A leucine on a β-strand, close to a loop rich in proline and serine, marks one surface of the target, the protein with UniProt accession O04291.

Target sequence: DANNPAGLLSIAEEALAEFLSKATGTAVDWVQMIGMKPGPDSIGIVAISRNCSGIAARACGLVSLEPMKVAEILKDRPSWLRDCRSVDTLSVIPAGNGGTIELIYTQMYAPTTLAAARDFWTLRYSTCLEDGSYVVCERSLTSATGGPTGPPSSNFVRAEMKPSGFLIRPCDGGGSILHIVDHVDLDAWSVPEVMRPLYESSKILAQKMTVAALRHVRQIAQETSGEVQ

The binder was an antibody Fv that began as: VH: QVQLVQSGAEVKKPGASVKVSCKGSGYTFTSYYMYWVRQAPGQGLEWIGYINPNSGGTTYNQKFKDRATMTVDKSISTAYMELSRLRSDDTAVYYCTRVGSESPHYMDVWGQGTLVTVSS VL: DIVMTQSPDSLAVSLGERATINCKSSQSVLYSSNNKNYLTWYQQKPGQPPKLLIYWASTRESGVPDRFSGSGSGTDFTLTISSLQAEDVAVYHCQQYYSLPLTFGQGTKLEIK

In silico complex, binder last:
């Protein structure tokens, strides 16, 4: 059952539903920036982990690339996430309708000399929605979710990614609206006590990670189109 | 069919409090933000605030922050708005309304309204 | 706060004729990230709650007749009823949802001449 394609698709579809609820709904209690005008790269809401474990952040921005191209770029996590040491795709499973399930092992650099580096064992689900949107969502595989056991975590602390990813909506007139949700549990108890408030309430952390993705896609869009910005 | 059904009209004296209820049906109650808006007689509409019915998290218009309290009971798909220290200029029809699925803060479904009259 | 100003305050139009209602915001409600105008029009018939007509300045809500249209961008917006019908007697409100606090125009009362 752990390696059964139907079981993996069930995990993928549940992750997709939860991700969409975060990206466009109320699954996370987002802290709204009241009275602020949105900027081109602004993060509209930063969620604090009061009703869920971990830290969640959300960002939204316009990019001048078609949805499928944006999805392709963002799947290459080391190209835009500085703290990402490695990404190994261990399995690729067709999900039908052009969708794809990937089993991924990711290693991150240590956040400080006082904390162990984290790794992640995840399922990533890529698909196209009925409205022409592309979705790339990802979540950790754990004993609670089911699915195959990942590589051993020899010199890493296994962290948990809650359903996270990218919703990439086509725009009238071309380009895309990119919605980013990053929701991870870094195991706060293994973080030095002085650093815990930063991890639990960090607007700066949320902006850093989600802005990096958005900035990277916009940079590639400018290079592809020859636009000067 | 998506519906928001509110509690009935209330008559209150200055200094009292009023609590208006709003029951949602025909949709997943906890998946949409709930907004409260009022309309004084012969006047325009005024936004009071909104609540995330999944978490209970609230955001208030500063004008009402000290007097309004929004809550939910998600087990019965019902939102509440309580306004304290009532004044005669709080006489209005109070509406609950749901935010549309397109993620912006526009209001696609409205309750029928609850008239609150404040008079001595 | 973004101030929404409607004109006229009231309007009388003959059946079958065009009605035009204007709405002006004190600040732009165009969001550059998605190139959308955060402006909504509501219809409020006597004794009823407001009903959503148009969002994104020009997108008709499901079930709204084709005779209703919205136009404009930035700070200047227009609601047009191309051929007025008896059931269109109402107060019409514009509303910005660009920034908090959410604010509404004062309303425009539409009557049959």
């Amino acid at each position: 059952d752990a390696n059964n394609p139907a079981g993996l698709l069930s995990i993928a579809e549940e992750a997709l539903a939860e991700f969409l609820s975060k990206a466009t709904g109320t699954a996370v209690d987002w802290v709204q920036m009241i009275g602020m005008k949105p900027g081109p790269d602004s993060i509209g809401i930063v969620a604090i982990s009061r009703n869920c474990s971990g830290i969640a952040a959300r960002a939204c921005g316009l990019v001048s690339l078609e949805p499928m191209k944006v999805a392709e770029i963002l799947k290459d996590r080391p190209s835009w996430l500085r703290d990402c040491r490695s990404v190994d795709t261990l399995s690729v499973i067709p999900a039908g309708n052009g969708g794809t399930i990937e089993l991924i092992y990711t290693q991150m650099y240590a956040p400080t000399t006082l904390a162990a580096a984290r790794d992640f064992w995840t399922l990533r689900y890529s698909t196209c929605l009925e409205d022409g949107s592309y979705v790339v969502c990802e979540r950790s595989l754990t004993s609670a979710t089911g699915g195959p056991t990942g590589p051993p975590s020899s010199n890493f602390v296994r962290a948990e990614m809650k359903p996270s990813g990218f919703l990439i909506r086509p725009c009238d007139g071309g380009g895309s609206i990119l919605h980013i949700v990053d929701h991870v549990d870094l195991d706060a108890w293994s973080v030095p006590e002085v650093m815990r408030p930063l991890y639990e309430s960090s607007k700066i952390l949320a902006q850093k990670m989600t802005v990096a993705a958005l900035r990277h896609v916009r940079q590639i869009a400018q290079e592809t189109s020859g636009e000067v910005q | 069919q998506v519906q928001l059904v509110q509690s009935g009209a209330e008559v209150k004296k200055p200094g009292a409090s009023v609590k208006v209820s709003c029951k949602g049906s025909g949709y997943t109650f906890t998946s949409y933000y709930m907004y409260w808006v009022r309309q004084a007689p012969g006047q325009g509409l005024e936004w009071i605030g909104y609540i995330n019915p999944n978490s209970g998290g609230t955001t208030y218009n500063q004008k009402f922050k000290d007097r309004a309290t929004m809550t939910v009971d998600k087990s019965i798909s019902t939102a509440y708005m309580e306004l304290s220290r009532l004044r005669s200029d709080d006489t209005a029809v109070y509406y609950c309304t749901r935010v549309g699925s397109e993620s912006p803060h526009y209001m696609d479904v409205w309750g029928q309204g609850t008239l609150v009259t404040v008079s001595s | 706060d973004i101030v929404m100003t409607q004109s006229p305050d009231s309007l009388a139009v003959s059946l079958g004729e065009r009605a035009t209602i204007n709405c002006k915001s004190s600040q732009s409600v165009l969001y550059s990230s998605n190139n959308k105008n955060y402006l909504t029009w509501y219809q409020q018939k006597p004794g009823q709650p407001p009903k959503l007509l148009i969002y994104w300045a020009s997108t008709r809500e499901s079930g709204v007749p084709d005779r209703f249209s919205g136009s404009g961008s930035g700070t200047d917006f227009t609601l047009t009823i191309s051929s007025l019908q008896a059931e269109d007697v109402a107060v019409y409100h514009c509303q910005q949802y660009y920034s908090l606090p959410l604010t509404f125009g004062q309303g425009t009362k539409l009557e049959i001449k």

Residues are numbered sequentially along each chain, not by an antibody scheme. All structures were predicted, and each effect came from comparing modelled interfaces rather than from measurement. Every trial was judged against the reference, the best design up to that point.

The first trial combined heavy Gly57Asn in CDR-H2 with light Tyr98Trp in CDR-L3. The model could not place the starting antibody reliably, so the original residues had no assignable contacts. Predicted affinity stayed equally poor, and the placement remained uncertain.

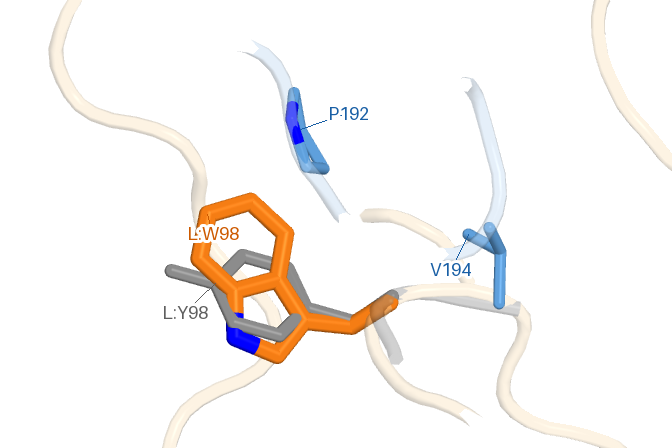
Light Tyr98Trp is shown near target Pro192 and Val194, with the old binder laid onto the new pose, the old side chain gray, the new one orange and target residues blue. Throughout, dashed lines are the polar contacts of just the one model drawn; the text follows the consensus of the predictions, so the two can differ.

The second trial paired heavy Glu102Gln, removing a charge from CDR-H3, with light Ser99Asn in CDR-L3. By the model, this variant was no more likely to bind. Neither new amide had a dependable partner.

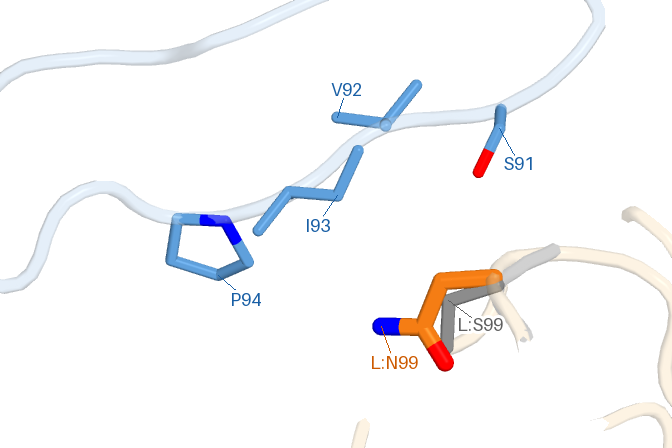
Light Ser99Asn appears beside target Ser91, Val92, Ile93 and Pro94, with the old binder overlaid on the new pose.

Heavy Thr97Ala, at the base of CDR-H3, was then tried alone. It left predicted affinity just as low. The antibody still had no settled position, and the starting design remained the reference.

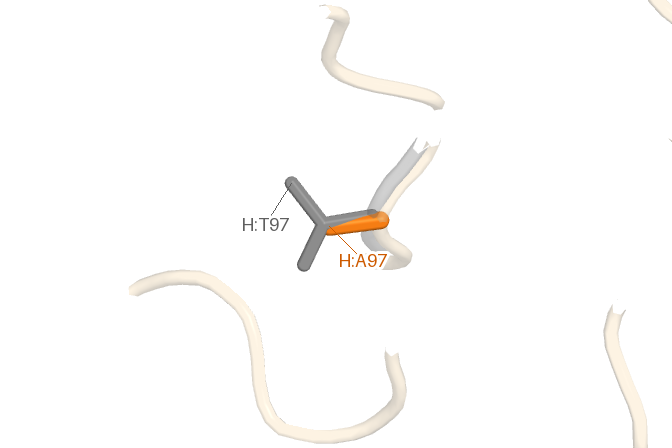
Heavy Thr97Ala is shown with the old binder overlaid on the new pose and no target residue close enough to draw.

The fourth trial joined heavy Thr97Ala to heavy Ser31Asp in CDR-H1 and heavy Ser103Lys in CDR-H3. Predicted affinity increased greatly. The antibody now took a defined position, in which heavy Asp31 hydrogen-bonded to target Ser154, while heavy Ala97 and Lys103 made no consistent contact. A carboxylate is a good acceptor for a serine hydroxyl, so the aspartate was a plausible contributor, though the other two changes may have shaped CDR-H3. All three were carried forward.

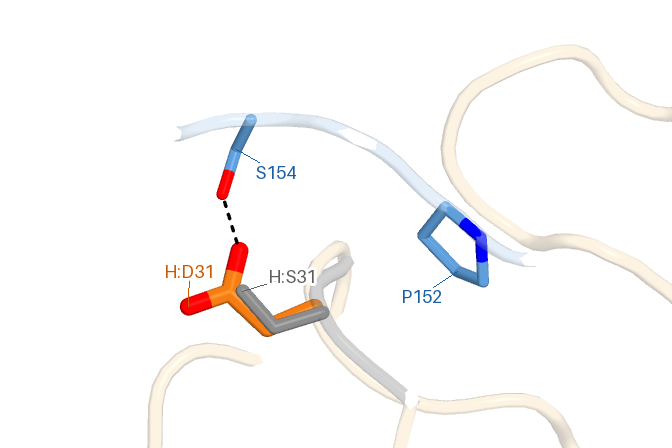
Heavy Ser31Asp is drawn with target Pro152 and Ser154, with the old binder overlaid on the new pose.

Next, heavy Asp31Ser removed the partner of target Ser154, while light Leu100Phe enlarged a CDR-L3 residue that rested against target Pro148. The pair was computed to be strongly unfavorable and was dropped. The model could no longer place the antibody with confidence. This suggested that the aspartate mattered, although this trial alone could not clear the phenylalanine.

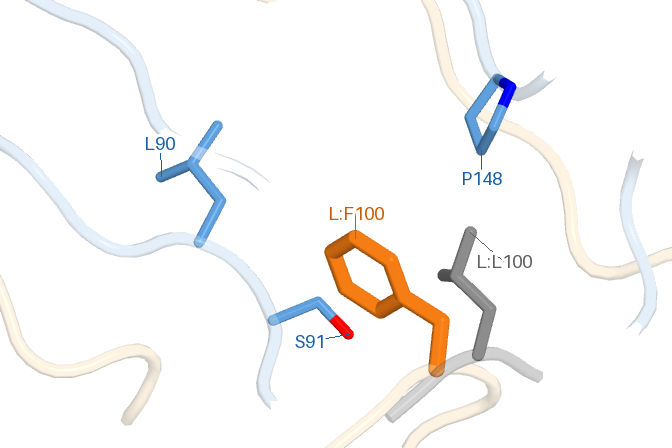
Light Leu100Phe is shown with target Leu90, Ser91 and Pro148.

The sixth trial made two CDR-H3 mutations, heavy Ser101Asp and Pro104Ala. The serine had grazed target Tyr105, and the proline had packed against the target's strand leucine, Leu90. Predicted affinity was higher, and both entered the reference. Heavy Asp101 had no lasting contact and Ala104 only brushed Leu90, but heavy Lys103 now lay against target Tyr105. Removing a rigid proline may have let the loop settle differently, though neither mutation was tested alone.

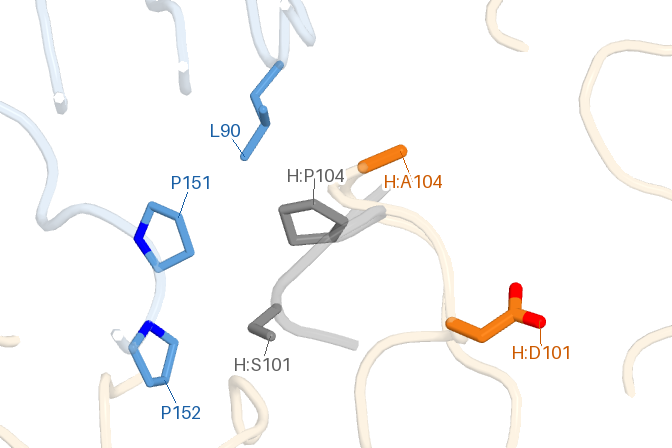
Heavy Pro104Ala and Ser101Asp appear with target Leu90, Pro151 and Pro152.

Heavy Asn54His in CDR-H2 was then combined with heavy His105Ser in CDR-H3. The asparagine had lightly touched target Pro152 and Ser153, and the histidine had covered target Leu90. Predicted affinity decreased, so the reference stood. Heavy His54 packed against target Pro152 and Ser154, and hydrogen bonds appeared elsewhere, but heavy Ser105 scarcely reached Leu90 and heavy Lys103 left target Tyr105. A small polar serine shields a leucine poorly compared with a ring, and that loss probably outweighed the gains.

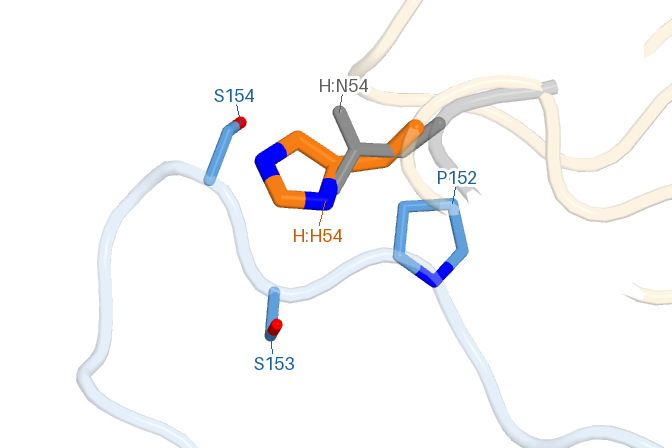
Heavy Asn54His is shown beside target Pro152, Ser153 and Ser154.

The eighth trial brought together heavy Tyr32Met, light Tyr31His and light Leu100Ala. Heavy Tyr32, in CDR-H1, had skimmed target Pro152, and light Leu100 had rested on target Pro148. Light Tyr31, in CDR-L1, had packed against target Thr89, Val92 and Glu102 and hydrogen-bonded to Lys75 and Glu102. The model made this variant less likely to bind, and it was set aside.

The antibody had shifted to a different pose. Light His31 kept much of the tyrosine's footprint but lost target Lys75, heavy Met32 found no stable partner, and light Ala100 moved to target Pro94 and Ala95, with backbone bonds to target Gly98 and Gly99. Shrinking two light-chain contact residues may have undermined the earlier fit.

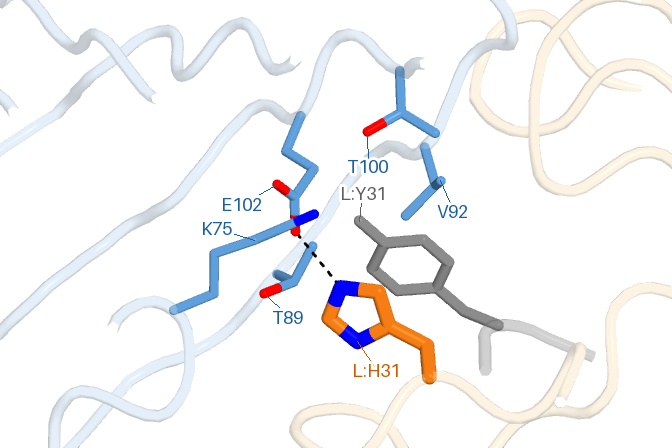
Light Tyr31His is drawn among target Lys75, Thr89, Val92, Thr100 and Glu102.

The ninth trial combined heavy Asn54Tyr, Val99Ser and Glu102Gln with light Ser99Asn. Heavy Asn54 had only brushed the target loop, light Ser99 had grazed target Val92, and the two CDR-H3 residues had no steady partners. Predicted affinity was slightly higher, and all four mutations were kept.

Heavy Tyr54 lay across target Pro152, Ser153 and Ser154, and nearby heavy Asn52 gained a hydrogen bond to the backbone of target Pro151. Light Asn99 bonded to the backbone of target Val92. Heavy Gln102 made only glancing contacts, and heavy Ser99 none that persisted. Aromatic rings pack well on proline, and asparagine reaches farther than serine, so either could explain the small gain.

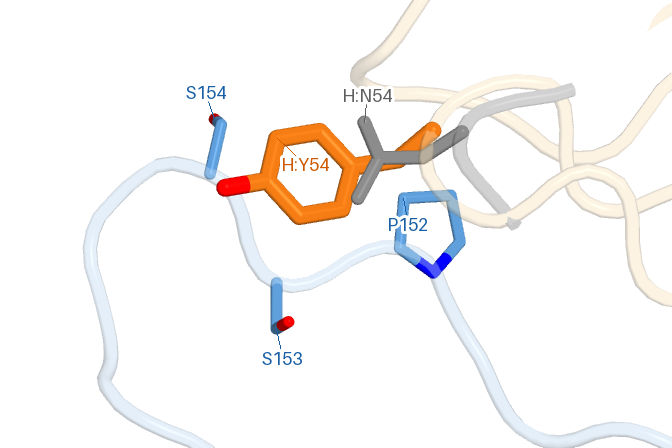
Heavy Asn54Tyr appears alongside target Pro152, Ser153 and Ser154.

Heavy Asp101Ser and Gln102Tyr followed. The aspartate had no regular partner, while the glutamine had skimmed target Leu90, Gln107, Pro151 and Pro152. Predicted affinity was essentially unchanged, and neither was adopted. Heavy Tyr102 packed against target Tyr105 and Gln107, while heavy Ser101 stayed unengaged. The contacts did not explain why the added packing brought no benefit.

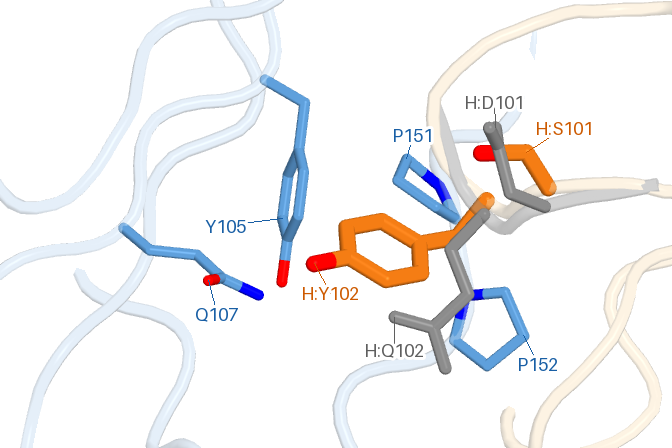
Heavy Gln102Tyr and Asp101Ser are shown with target Tyr105, Gln107, Pro151 and Pro152.

The eleventh trial made heavy Asp101Ser, Gln102Lys and Lys103Gln. Of the old residues, only Lys103 was firmly engaged, by now packing against target Asp88 and forming a salt bridge with it. The set was computed to be about neutral, leaving the reference in place. Heavy Gln103 kept the packing without the salt bridge, while heavy Lys102 lay against target Tyr105 and Pro151 and bonded to the backbone of Pro152. Heavy Tyr33 also traded packing on target Leu90 for Thr149. Gains and losses may have cancelled.

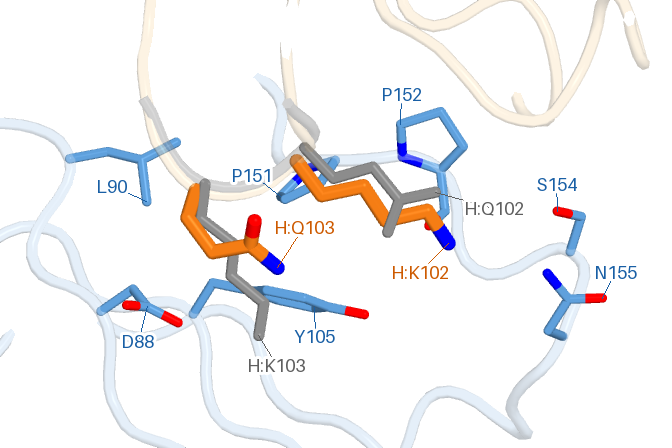
Heavy Lys103Gln and Gln102Lys are drawn with target residues including Asp88, Tyr105, Pro151 and Pro152.

Heavy Gln102Lys was then tested alone, replacing the loosely engaged glutamine. Predicted affinity hardly moved, and the glutamine stayed. The lysine grazed the same target residues, and heavy Thr59 and Gln62 picked up contacts with target Asn3 and Asp1. Heavy position 102 seemed to have little preference among these side chains.

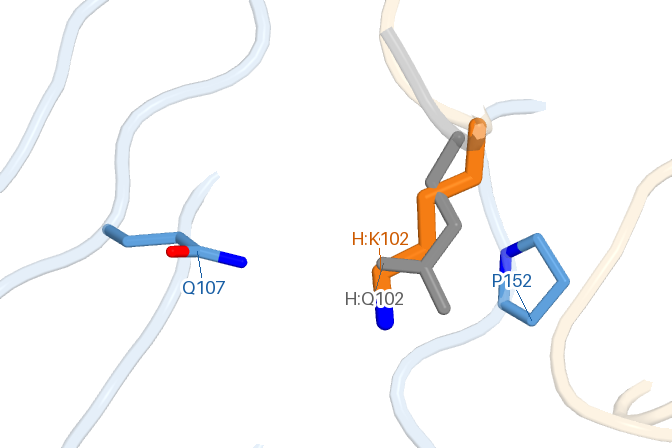
Heavy Gln102Lys is shown near target Gln107 and Pro152.

Light Tyr97Trp enlarged a CDR-L3 ring that had just reached target Leu90. By the model, the variant was about as likely to bind as the reference, which was retained. The tryptophan only brushed target Thr89 and Leu90, so its extra surface probably went unused. Heavy Gln62 gained a hydrogen bond to target Asn3, without evident benefit.

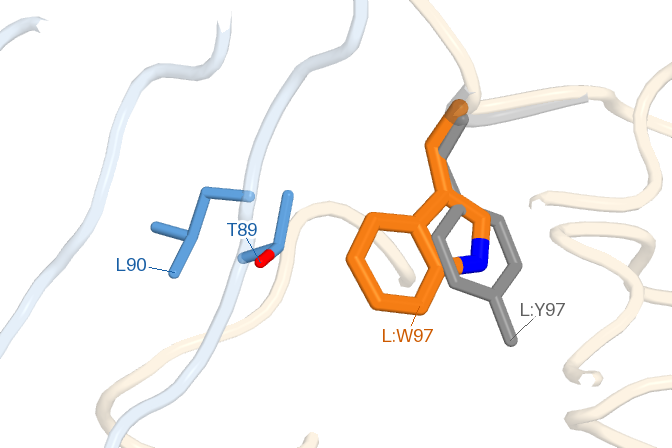
Light Tyr97Trp appears with target Thr89 and Leu90.

The fourteenth trial paired heavy Gln102Lys with light Leu100Phe, replacing the lightly touching glutamine and the leucine on target Pro148. Predicted affinity remained about level, and neither was kept. The lysine again made slight contacts, and the phenylalanine took over the packing on Pro148. Its tolerance here pointed to the loss of heavy Asp31 as the likelier cause of the fifth trial's large decrease, although the surrounding sequence differed.

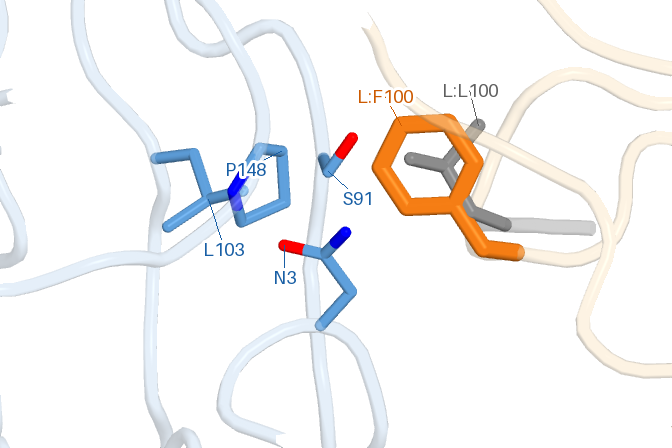
Light Leu100Phe is drawn with target Asn3, Ser91, Leu103 and Pro148.

The best design was therefore that of the ninth trial, with a confidently modelled interface and far higher predicted affinity than the start. It carried heavy Ser31Asp, Asn54Tyr, Thr97Ala, Val99Ser, Ser101Asp, Glu102Gln, Ser103Lys and Pro104Ala, plus light Ser99Asn.

Final sequence: VH: QVQLVQSGAEVKKPGASVKVSCKGSGYTFTDYYMYWVRQAPGQGLEWIGYINPYSGGTTYNQKFKDRATMTVDKSISTAYMELSRLRSDDTAVYYCARSGDQKAHYMDVWGQGTLVTVSS VL: DIVMTQSPDSLAVSLGERATINCKSSQSVLYSSNNKNYLTWYQQKPGQPPKLLIYWASTRESGVPDRFSGSGSGTDFTLTISSLQAEDVAVYHCQQYYNLPLTFGQGTKLEIK

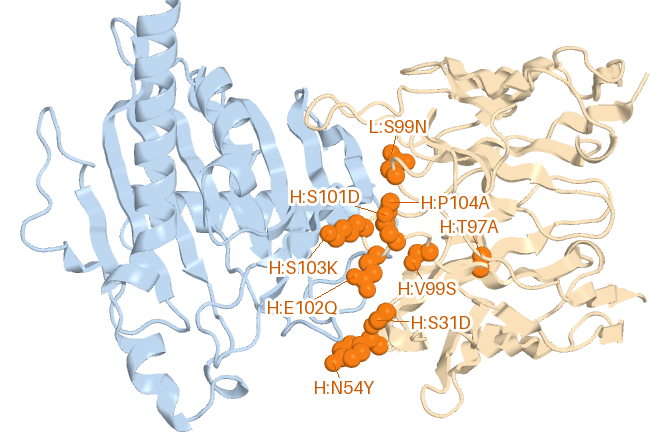
The whole final complex is shown with the target pale blue, the binder pale orange and side chains that differ from the start as orange spheres.

The predictions favored a binder that held both the target's Pro148–Ser154 loop and its strand around Leu90. Along the loop, that meant an aspartate at heavy 31 for target Ser154, tyrosines at heavy 33, 50 and 54 for packing, backbone hydrogen bonds from heavy Asn52 and Thr59, and a sizeable hydrophobic residue at light 100 for target Pro148. Along the strand, it meant a ring at heavy 105 over target Leu90, a tyrosine at light 31 spanning target Thr89, Val92 and Glu102, and hydrogen bonds to the target backbone from light Tyr38, Tyr98 and Asn99.

Heavy 101 and 102 were permissive, the salt bridge from heavy Lys103 to target Asp88 appeared replaceable, and extra contacts with the target's N-terminus brought no clear reward. The changes to avoid, each seen only in combination, were serine at heavy 31 or 105 and smaller side chains at light 31 and 100.